# Substitutions in an antibody Fv directed at YoeB

The target is the putative mRNA interferase YoeB from Bacteroidota.

Target sequence: MYNIDFTSYALEDLAKLKKSEPKAFKKVTKLIEELRTHPEMGTGHPKPLGSNRVGEWSRKITDKHRLIYTIDNEQIIVLVISAYGHYDDK

Starting Fv, with each chain numbered sequentially: VH: EVQLVQSGAEVKKPGSSVKVSCKASGYTFTNRFISWVRQAPGQGLEWMGEINPDNGYTYYAQKFQGRVTITADESTSTAYMELSSLRSEDTAVYYCARDFNETRLGFAYWGQGTLVTVSS VL: NFMLTQPHSVSESPGKTVTISCTRSSGSSINESLQWYQQRPGSAPTTVIYRASIRSSGVPDRFSGSIDSSSNSASLTISGLKTEDEADYYCQSQDFSSQYHVFGGGTKLTVL

Structure prediction before any mutation:
């Protein structure tokens, strides 16, 4: 099982979703639960990112929001980096 | 000054329901979540669920799903918690609590508590 | 879901320092979403620490909070213990994977 860490950015993003977009918040909590056992597969179309984001992974929360995380298979750690907005839009 | 004032103590029979109120003042009621937390005699704190009064959306602990209903009335700045199908183990003090400002990671203010006793 | 584990009780003499631990179960790391509440007998809880280390308004600076990532735990430290510090102390965090708030089991502090 992977240990799930959160950046301060990710915690703020999750709080925004919980307040303003409860359906997105429900989706992201299910995605995070999957990261404990299968961070490279499952729902939300998990995919590794390329170019300037090598080492990062993405899962779709909604059309507007992505879950961004890294996987450390040696330490068995997933770091959740962000959960609000789209990495290509800004 | 933020205040959360709860309704008075209640004695209920098994199988009945109880509805506890929590009147909020000193802030804009719709800006913050209200949670409900209970404490059985001699026991610890147990989170039951919460509501965002702005949109009415609720989150419930799995243990209480199906028995608890949390509502909010914006016009009176009051949150309510209703627990149905009461059992003796539901005897507890029930607290309402308001979240912190920006992070909403925990509870900044607590009501005085409402003792609900379930006995035959 | 995760659990928060606290010692059932701690005791210490007036003027001394006590530390109450709060250990998060494996599967998620302890983080700044960590609060401490004080509950005196017969009273509602009051918030003493939020975001792991920030004191609530009116809380004496002899109360402090910290996180230790290596042990996956948080600590509440009370220096210069006073008899009025005798209370139950609870840690709490939010479980974002299940949308729940989780409380520790509570620690009874006795000041002897």
């Amino acid at each position: 099982m992977y240990n799930i860490d959160f950046t301060s950015y990710a915690l703020e993003d999750l709080a925004k979703l919980k307040k303003s977009e409860p359906k997105a918040f429900k989706k992201v909590t299910k995605l995070i639960e999957e990261l404990r056992t299968h961070p490279e597969m499952g729902t939300g179309h998990p995919k590794p990112l390329g170019s300037n984001r090598v080492g990062e992974w993405s899962r779709k929360i909604t059309d507007k929001h992505r879950l961004i995380y890294t996987i450390d298979n040696e330490q068995i750690i997933v770091l959740v980096i962000s959960a609000y907005g789209h990495y290509d839009d800004k | 000054e933020v205040q959360l004032v709860q309704s008075g103590a209640e004695v209920k029979k098994p199988g009945s329901s109880v509805k506890v109120s929590c009147k909020a003042s000193g802030y804009t009621f719709t800006n913050r979540f209200i949670s409900w937390v209970r404490q059985a005699p001699g026991q610890g704190l147990e989170w039951m669920g919460e509501i965002n009064p702005d949109n009415g959306y609720t989150y419930y602990a799995q243990k209480f799903q199906g028995r608890v209903t949390i509502t909010a009335d914006e016009s009176t700045s009051t949150a309510y918690m209703e627990l149905s199908s009461l059992r003796s183990e539901d005897t507890a003090v029930y607290y309402c609590a308001r979240d912190f400002n920006e992070t909403r990671l925990g509870f900044a203010y607590w009501g005085q508590g409402t003792l609900v006793t379930v006995s035959s | 879901n995760f659990m928060l584990t606290q010692p059932h009780s701690v005791s210490e003499s007036p003027g001394k320092t006590v530390t109450i631990s709060c250990t998060r179960s494996s599967g998620s790391s302890i983080n700044e979403s960590l609060q401490w509440y004080q509950q005196r007998p017969g009273s509602a809880p009051t918030t003493v620490i939020y975001r792991a280390s920030i004191r609530s308004s009116g809380v004496p600076d002899r109360f402090s909070g910290s996180i230790d990532s290596s042990s996956n735990s948080a600590s509440l430290t009370i220096s210069g213990l006073k008899t009025e510090d005798e209370a139950d102390y609870y840690c709490q965090s939010q479980d974002f994977s299940s949308q729940y708030h989780v409380f520790g089991g509570g620690t009874k502090l006795t000041v002897l």

However plausible they seem, the structures and binding effects described here are computed predictions, not measurements.

Step 1. In VH, N to D at position 101 and T to I at position 103 are together computed to be strongly positive for binding relative to the starting design. Both lie in CDR-H3. Neither residue at 101 keeps a steady contact with the target, while VH I103 packs against target A15, which threonine only grazes. A nonpolar side chain suits alanine, but this contact does not establish which substitution brings the gain. The pair is carried forward as the baseline.

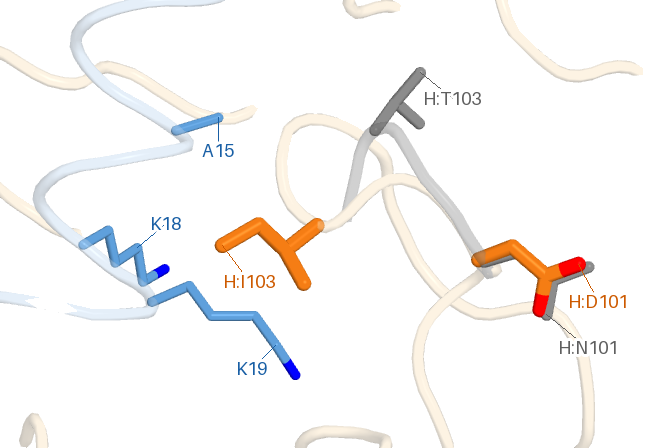
VH T to I at 103 and N to D at 101 near target A15, K18 and K19, with the old binder overlaid on the new pose, old side chains gray, new ones orange and target residues blue. Only one of the repeated predictions is pictured each time, with dashes for its possible hydrogen bonds; the text follows the consensus of the predictions, so the two can differ.

Step 2. In VH, N to W at position 31 and Y to Q at position 57 probably leave the Fv binding far less tightly. In the baseline, the backbone of VH N31 (CDR-H1) hydrogen-bonds to target K19, and VH Y57 (CDR-H2) lies against target P22 and K26. The variant cannot be placed reliably on the target, so its contacts offer no explanation. The baseline stands.

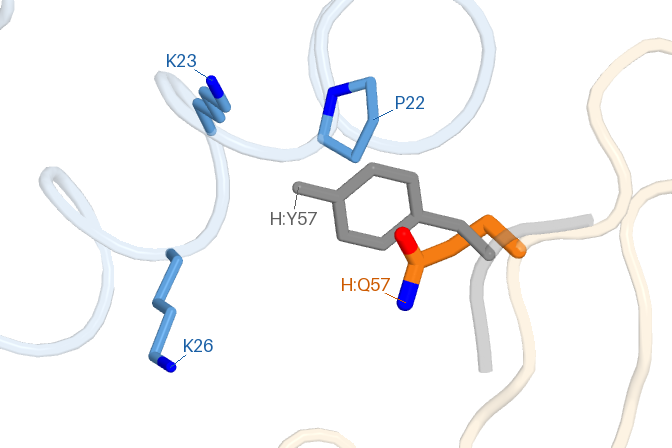
VH Y to Q at 57, with target P22, K23 and K26.

Step 3. The next variant has S to H at VL position 97, and its predicted binding is weaker than the baseline's. This CDR-L3 serine hydrogen-bonds to target R36, whereas histidine rests against target I32. The bulkier ring's new packing apparently fails to replace the polar contact, and serine stays.

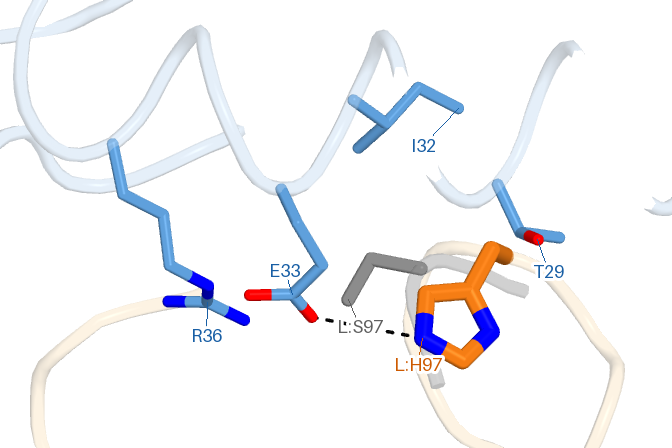
VL S to H at 97, with target T29, I32, E33 and R36.

Step 4. Modelled with E to V at VL position 32 and S to T at VL position 97, the Fv is seemingly a weaker binder. VL E32 in CDR-L1 lies against target L11, but valine meets target T70 instead. VL T97 loses serine's hydrogen bond to target R36 and finds no lasting partner. The whole Fv sits differently, so these may not be local effects. Neither substitution is kept.

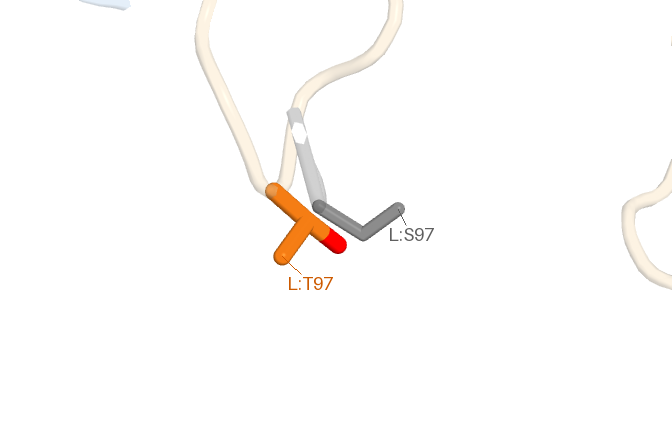
VL S to T at 97, with the old binder overlaid on the new pose and no target residue near enough to draw.

Step 5. When Y to H at VH position 59, G to Y at VL position 27 and F to L at VL position 96 are modelled, the complex is greatly destabilized. In the baseline, VH Y59 (CDR-H2) covers target K18 and F25 and bonds to that lysine's backbone. The VL G27 backbone (CDR-L1) bonds to target N3 and R36, and VL F96 (CDR-L3) fits against the hydrophobic target residues L11, L14 and F25. Lost aromatic packing may contribute, but no dependable model of the complex emerges to show it. The baseline is retained.

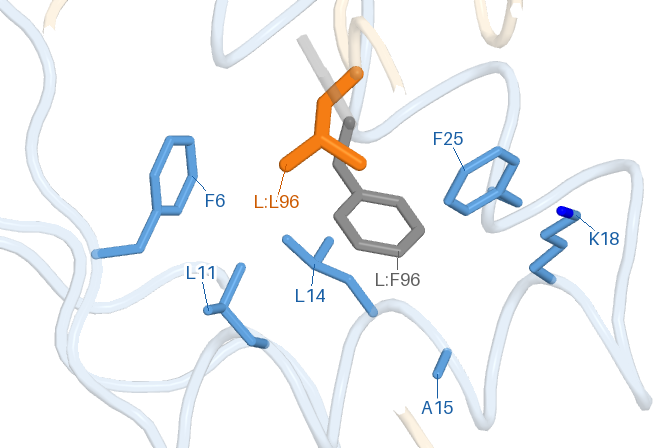
VL F to L at 96, with target F6, L11, L14, A15, K18 and F25.

Step 6. Computed against the baseline, Q to Y at VL position 94 is strongly positive for binding. The CDR-L3 glutamine only brushes target K18, while tyrosine packs against both K18 and F25. Its ring plausibly offers a broad surface to the lysine's hydrocarbon stem and the phenylalanine. Elsewhere, VH L105 gains contact with target K18 and VL F96 with target F6, although VH Y59 loses its bond to the target K18 backbone. VL Y94 joins the baseline.

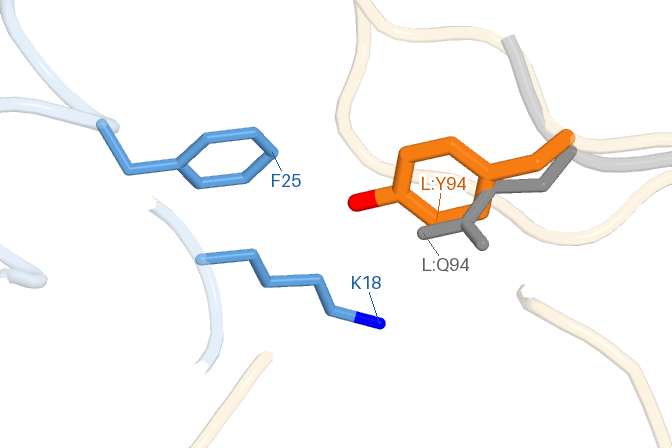
VL Q to Y at 94, with target K18 and F25.

Step 7. S to T at VL position 29 is expected to leave the Fv binding about as tightly. Either CDR-L1 residue bonds to target N3, pairs backbones with target I4 and rests on target D5. Threonine loses a hydrogen bond to target D5 and adds one from its backbone to target N3, apparently an even exchange. Serine is kept.

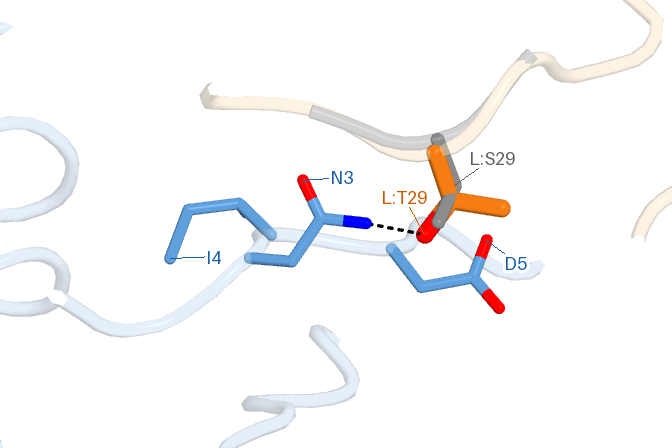
VL S to T at 29, with target N3, I4 and D5.

Step 8. With I to P at VH position 103, predicted binding is on par with the baseline. Isoleucine now packs against target K19, whereas proline only skims target A15 and K19. VH L105 also leaves target K18, and the VL G27 backbone loses its bond to target N3. However, the positive VH R32 no longer sits close to the positive target K19, which may offset these losses. Isoleucine stays, though its close packing seems dispensable.

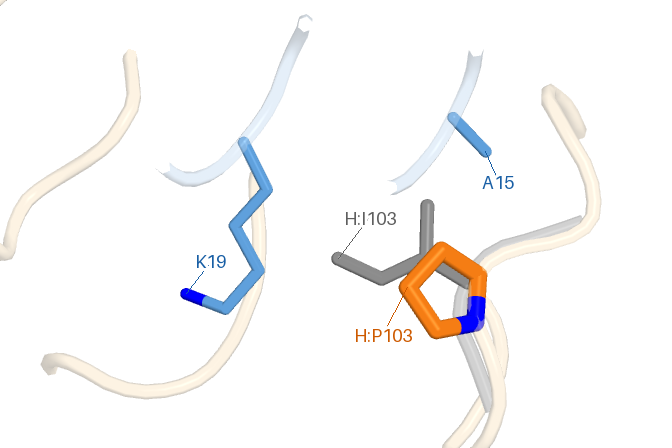
VH I to P at 103, with target A15 and K19.

Step 9. Modelled with R to H at VH position 32, Q to L at VL position 99 and Y to S at VL position 100, the Fv is seemingly a stronger binder. In CDR-H1, the mostly neutral VH H32 lightly touches target K19, presumably easing the repulsion arginine meets there. In CDR-L3, VL L99 keeps glutamine's packing against target F25 and T29 and extends it to K26, while neither residue at VL 100 steadily meets the target. VH Y57 gains packing and a hydrogen bond with target K26, and VL F96 reaches target T29, but VL G27, S28 and S29 lose bonds to target N3. No substitution can be credited alone, and all three enter the baseline.

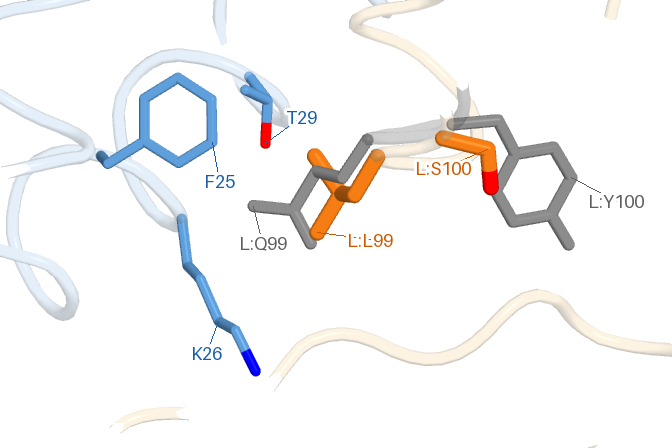
VL Q to L at 99 and Y to S at 100, with target F25, K26 and T29.

Step 10. When Y to N at VH position 57 and E to I at VL position 32 are modelled, the complex is destabilized. The shorter VH N57 still meets target P22 but loses tyrosine's packing and hydrogen bond with target K26, which also parts from VL L99. VL I32 rests on target S8 but cannot hydrogen-bond to it as glutamate does. Either loss could matter, and the baseline stands.

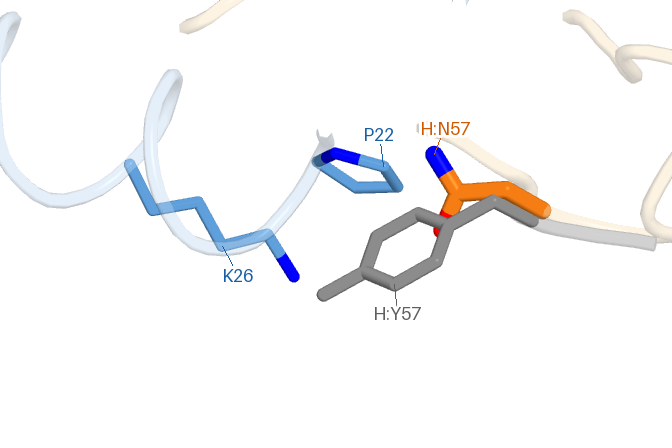
VH Y to N at 57, with target P22 and K26.

Step 11. The computed effect of N to R at VH position 31 is roughly flat for binding. Both residues hydrogen-bond to target K19 through their backbone, which probably explains why the side chain can change with little consequence. Asparagine is retained.

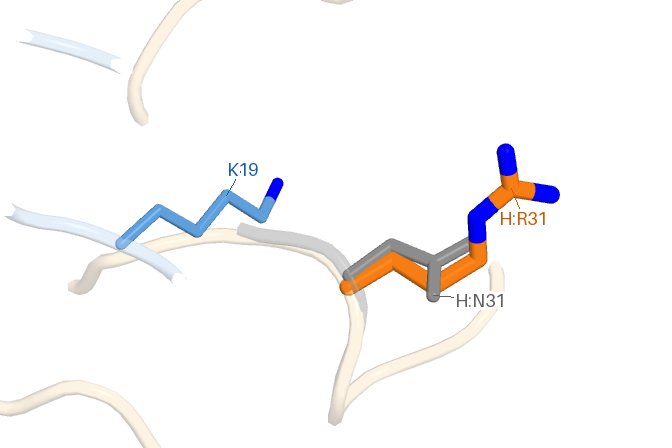
VH N to R at 31, with target K19.

Step 12. N to W at VH position 55, F to I at VL position 96 and S to H at VL position 97 are predicted to leave the Fv binding less tightly. In CDR-H2, VH W55 trades asparagine's bond to the target K19 backbone for packing against target P22. VL I96 keeps target F6, F25 and T29 and adds I32, but gives up L11 and L14. VL H97 preserves the bond serine now makes to target E33 and packs against target I4, E33 and R36. VH D99 gains a salt bridge to target K19, while VH Y57 loses target K26 and VL Y94 loses target F25. The losses seem to outweigh the gains, and none of the three is kept.

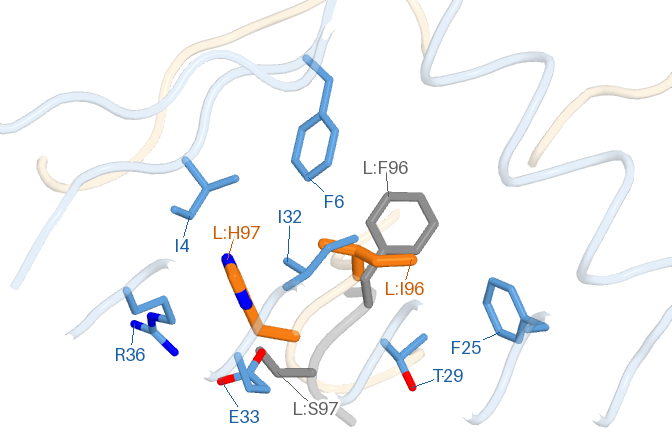
VL F to I at 96 and S to H at 97, with target I4, F6, F25, T29, I32, E33 and R36.

Step 13. The next variant changes VL with S to T at position 28, E to M at position 32 and S to L at position 33, and its predicted binding is far weaker. Within CDR-L1, position 28 stays at the fringe of the interface and position 33 stays against target L11, but VL M32 loses glutamate's hydrogen bond to target S8. VL S29 and S97 lose their respective bonds to target D5 and E33, and VL N31 leaves target L11, although VH R104 gains target A15. The substitutions may jointly unseat the loop. The baseline is unchanged.

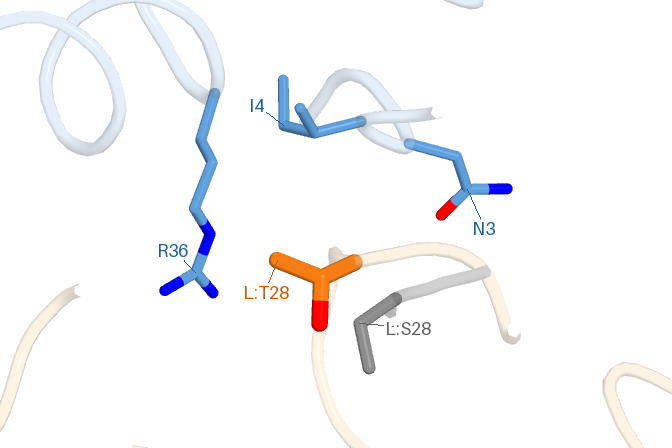
VL S to T at 28, with target N3, I4 and R36.

Step 14. Modelled with N to F at VH position 55, L to Y at VH position 105 and N to I at VL position 31, the Fv appears to be a weaker binder. VH F55 rests on target S20, giving up the bond to the target K19 backbone. In CDR-H3, leucine packs against target A15 and K18, whereas VH Y105 packs against target L11 and A15 and bonds to their backbones. VL position 31 shifts from target L11 to F6. VH Y59 also leaves target K18, and VL R24 nears the like-charged target R36. Repulsion and reduced packing around target K18 are both possible causes. The variant is set aside.

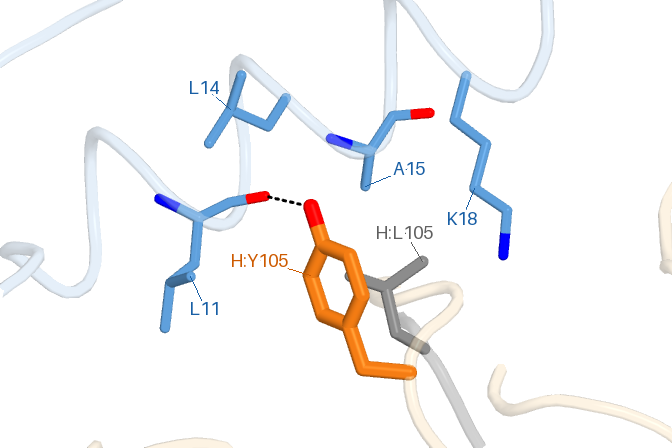
VH L to Y at 105, with target L11, L14, A15 and K18.

Step 15. When G to L at VL position 27 and E to H at VL position 32 are modelled, the complex is destabilized. VL L27 preserves glycine's backbone bond to target R36, but VL H32 loses glutamate's packing and hydrogen bond with target S8. That loss is a plausible cause, although replacing a flexible glycine could also strain the loop. Neither substitution is kept.

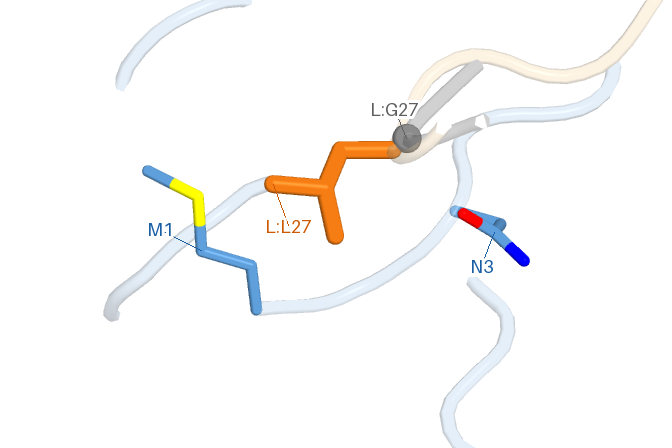
VL G to L at 27, with target M1 and N3.

Step 16. Computed against the baseline, Y to F at VH position 59 is essentially neutral for binding. Both rings pack against target K18 and F25. Tyrosine makes no hydrogen bond to the target in this baseline, so its hydroxyl appears to add little. It nevertheless stays.

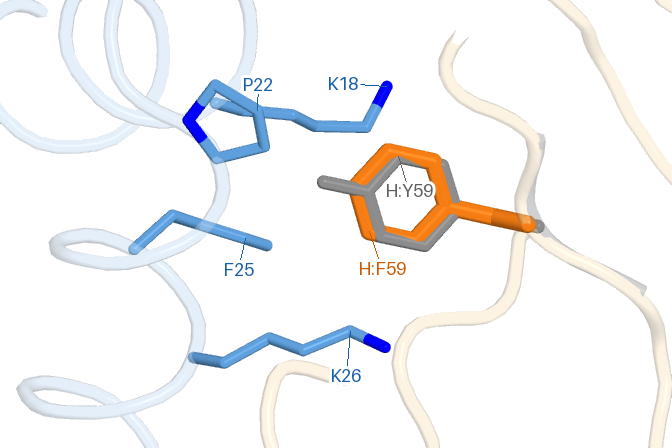
VH Y to F at 59, with target K18, P22, F25 and K26.

Step 17. H to E at VH position 32, L to W at VH position 105 and E to L at VL position 32 are expected to leave the Fv binding less tightly. Despite its complementary charge, VH E32 only brushes target K19, as histidine does. VH W105 keeps leucine's contacts, adds target L14 and F25, and bonds to the target L11 backbone. Yet VL L32 loses the bond to target S8, VL S29 loses its bond to target D5, and VL N31 and Y94 leave target L11 and K18, respectively. The larger VH footprint apparently does not make up for these VL losses, and the baseline stands.

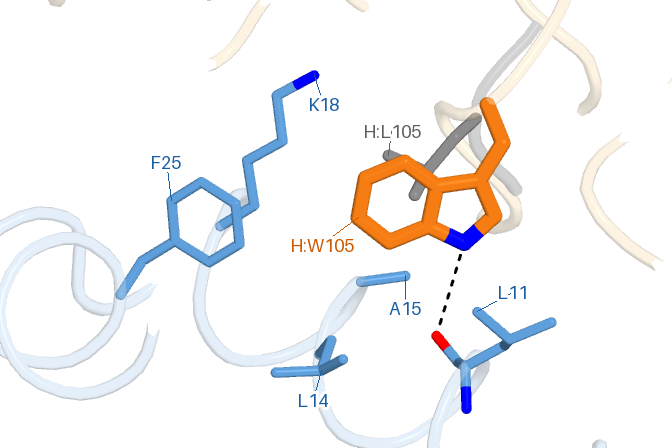
VH L to W at 105, with target L11, L14, A15, K18 and F25.

Step 18. With S to R at position 29, Y to R at position 94 and F to H at position 96, all in VL, predicted binding is far weaker. In the baseline, VL S29 bonds to target D5, VL Y94 covers target K18 and F25, and VL F96 spans target F6, L11, L14, F25 and T29. Polar replacements would suit that hydrophobic surface poorly, and VL R94 might repel target K18, but the variant's placement is too uncertain to confirm either idea. None is kept.

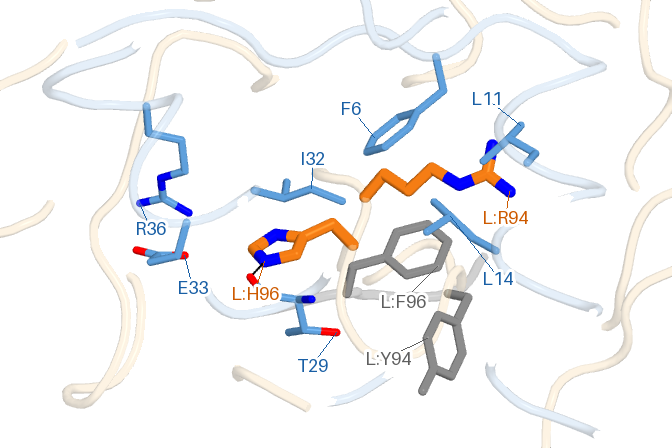
VL F to H at 96 and Y to R at 94, with target F6, L11, L14, T29, I32, E33 and R36.

The best design overall is the baseline from step 9, predicted to bind far better than the start. It carries H32, D101 and I103 in VH, and Y94, L99 and S100 in VL.

Final Fv: VH: EVQLVQSGAEVKKPGSSVKVSCKASGYTFTNHFISWVRQAPGQGLEWMGEINPDNGYTYYAQKFQGRVTITADESTSTAYMELSSLRSEDTAVYYCARDFDEIRLGFAYWGQGTLVTVSS VL: NFMLTQPHSVSESPGKTVTISCTRSSGSSINESLQWYQQRPGSAPTTVIYRASIRSSGVPDRFSGSIDSSSNSASLTISGLKTEDEADYYCQSYDFSSLSHVFGGGTKLTVL

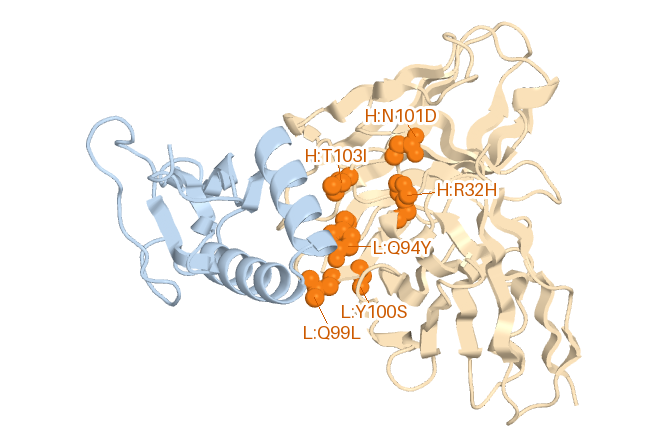
The whole final complex, with the target pale blue, the binder pale orange and side chains that differ from the start as orange spheres.

Against YoeB, the predictions favor aromatic and nonpolar side chains over the helical surface around target L11, L14, K18 and F25. The clearest case is tyrosine at VL 94, whose large benefit appears in isolation. VL F96, VL L99, VH L105 and VH Y57 extend this packing, though the evidence for them comes from combined substitutions. Tyrosine and phenylalanine serve alike at VH 59, as do isoleucine and proline at VH 103.

Around this core, the favored design keeps polar partners. VH E50 forms a salt bridge with target K18, and VH N52 and N55 bond to the target K19 backbone. Small hydroxyl side chains suit VL 29 (serine or threonine) and VL 97 (serine). VL E32 bonds to target S8, and every variant replacing it fares worse, although none changes it alone. The predictions argue against trading these hydrogen bonds for bulk, against giving up the rings of VL Y94 and F96, and, more tentatively, against a positive charge at VH 32 beside target K19.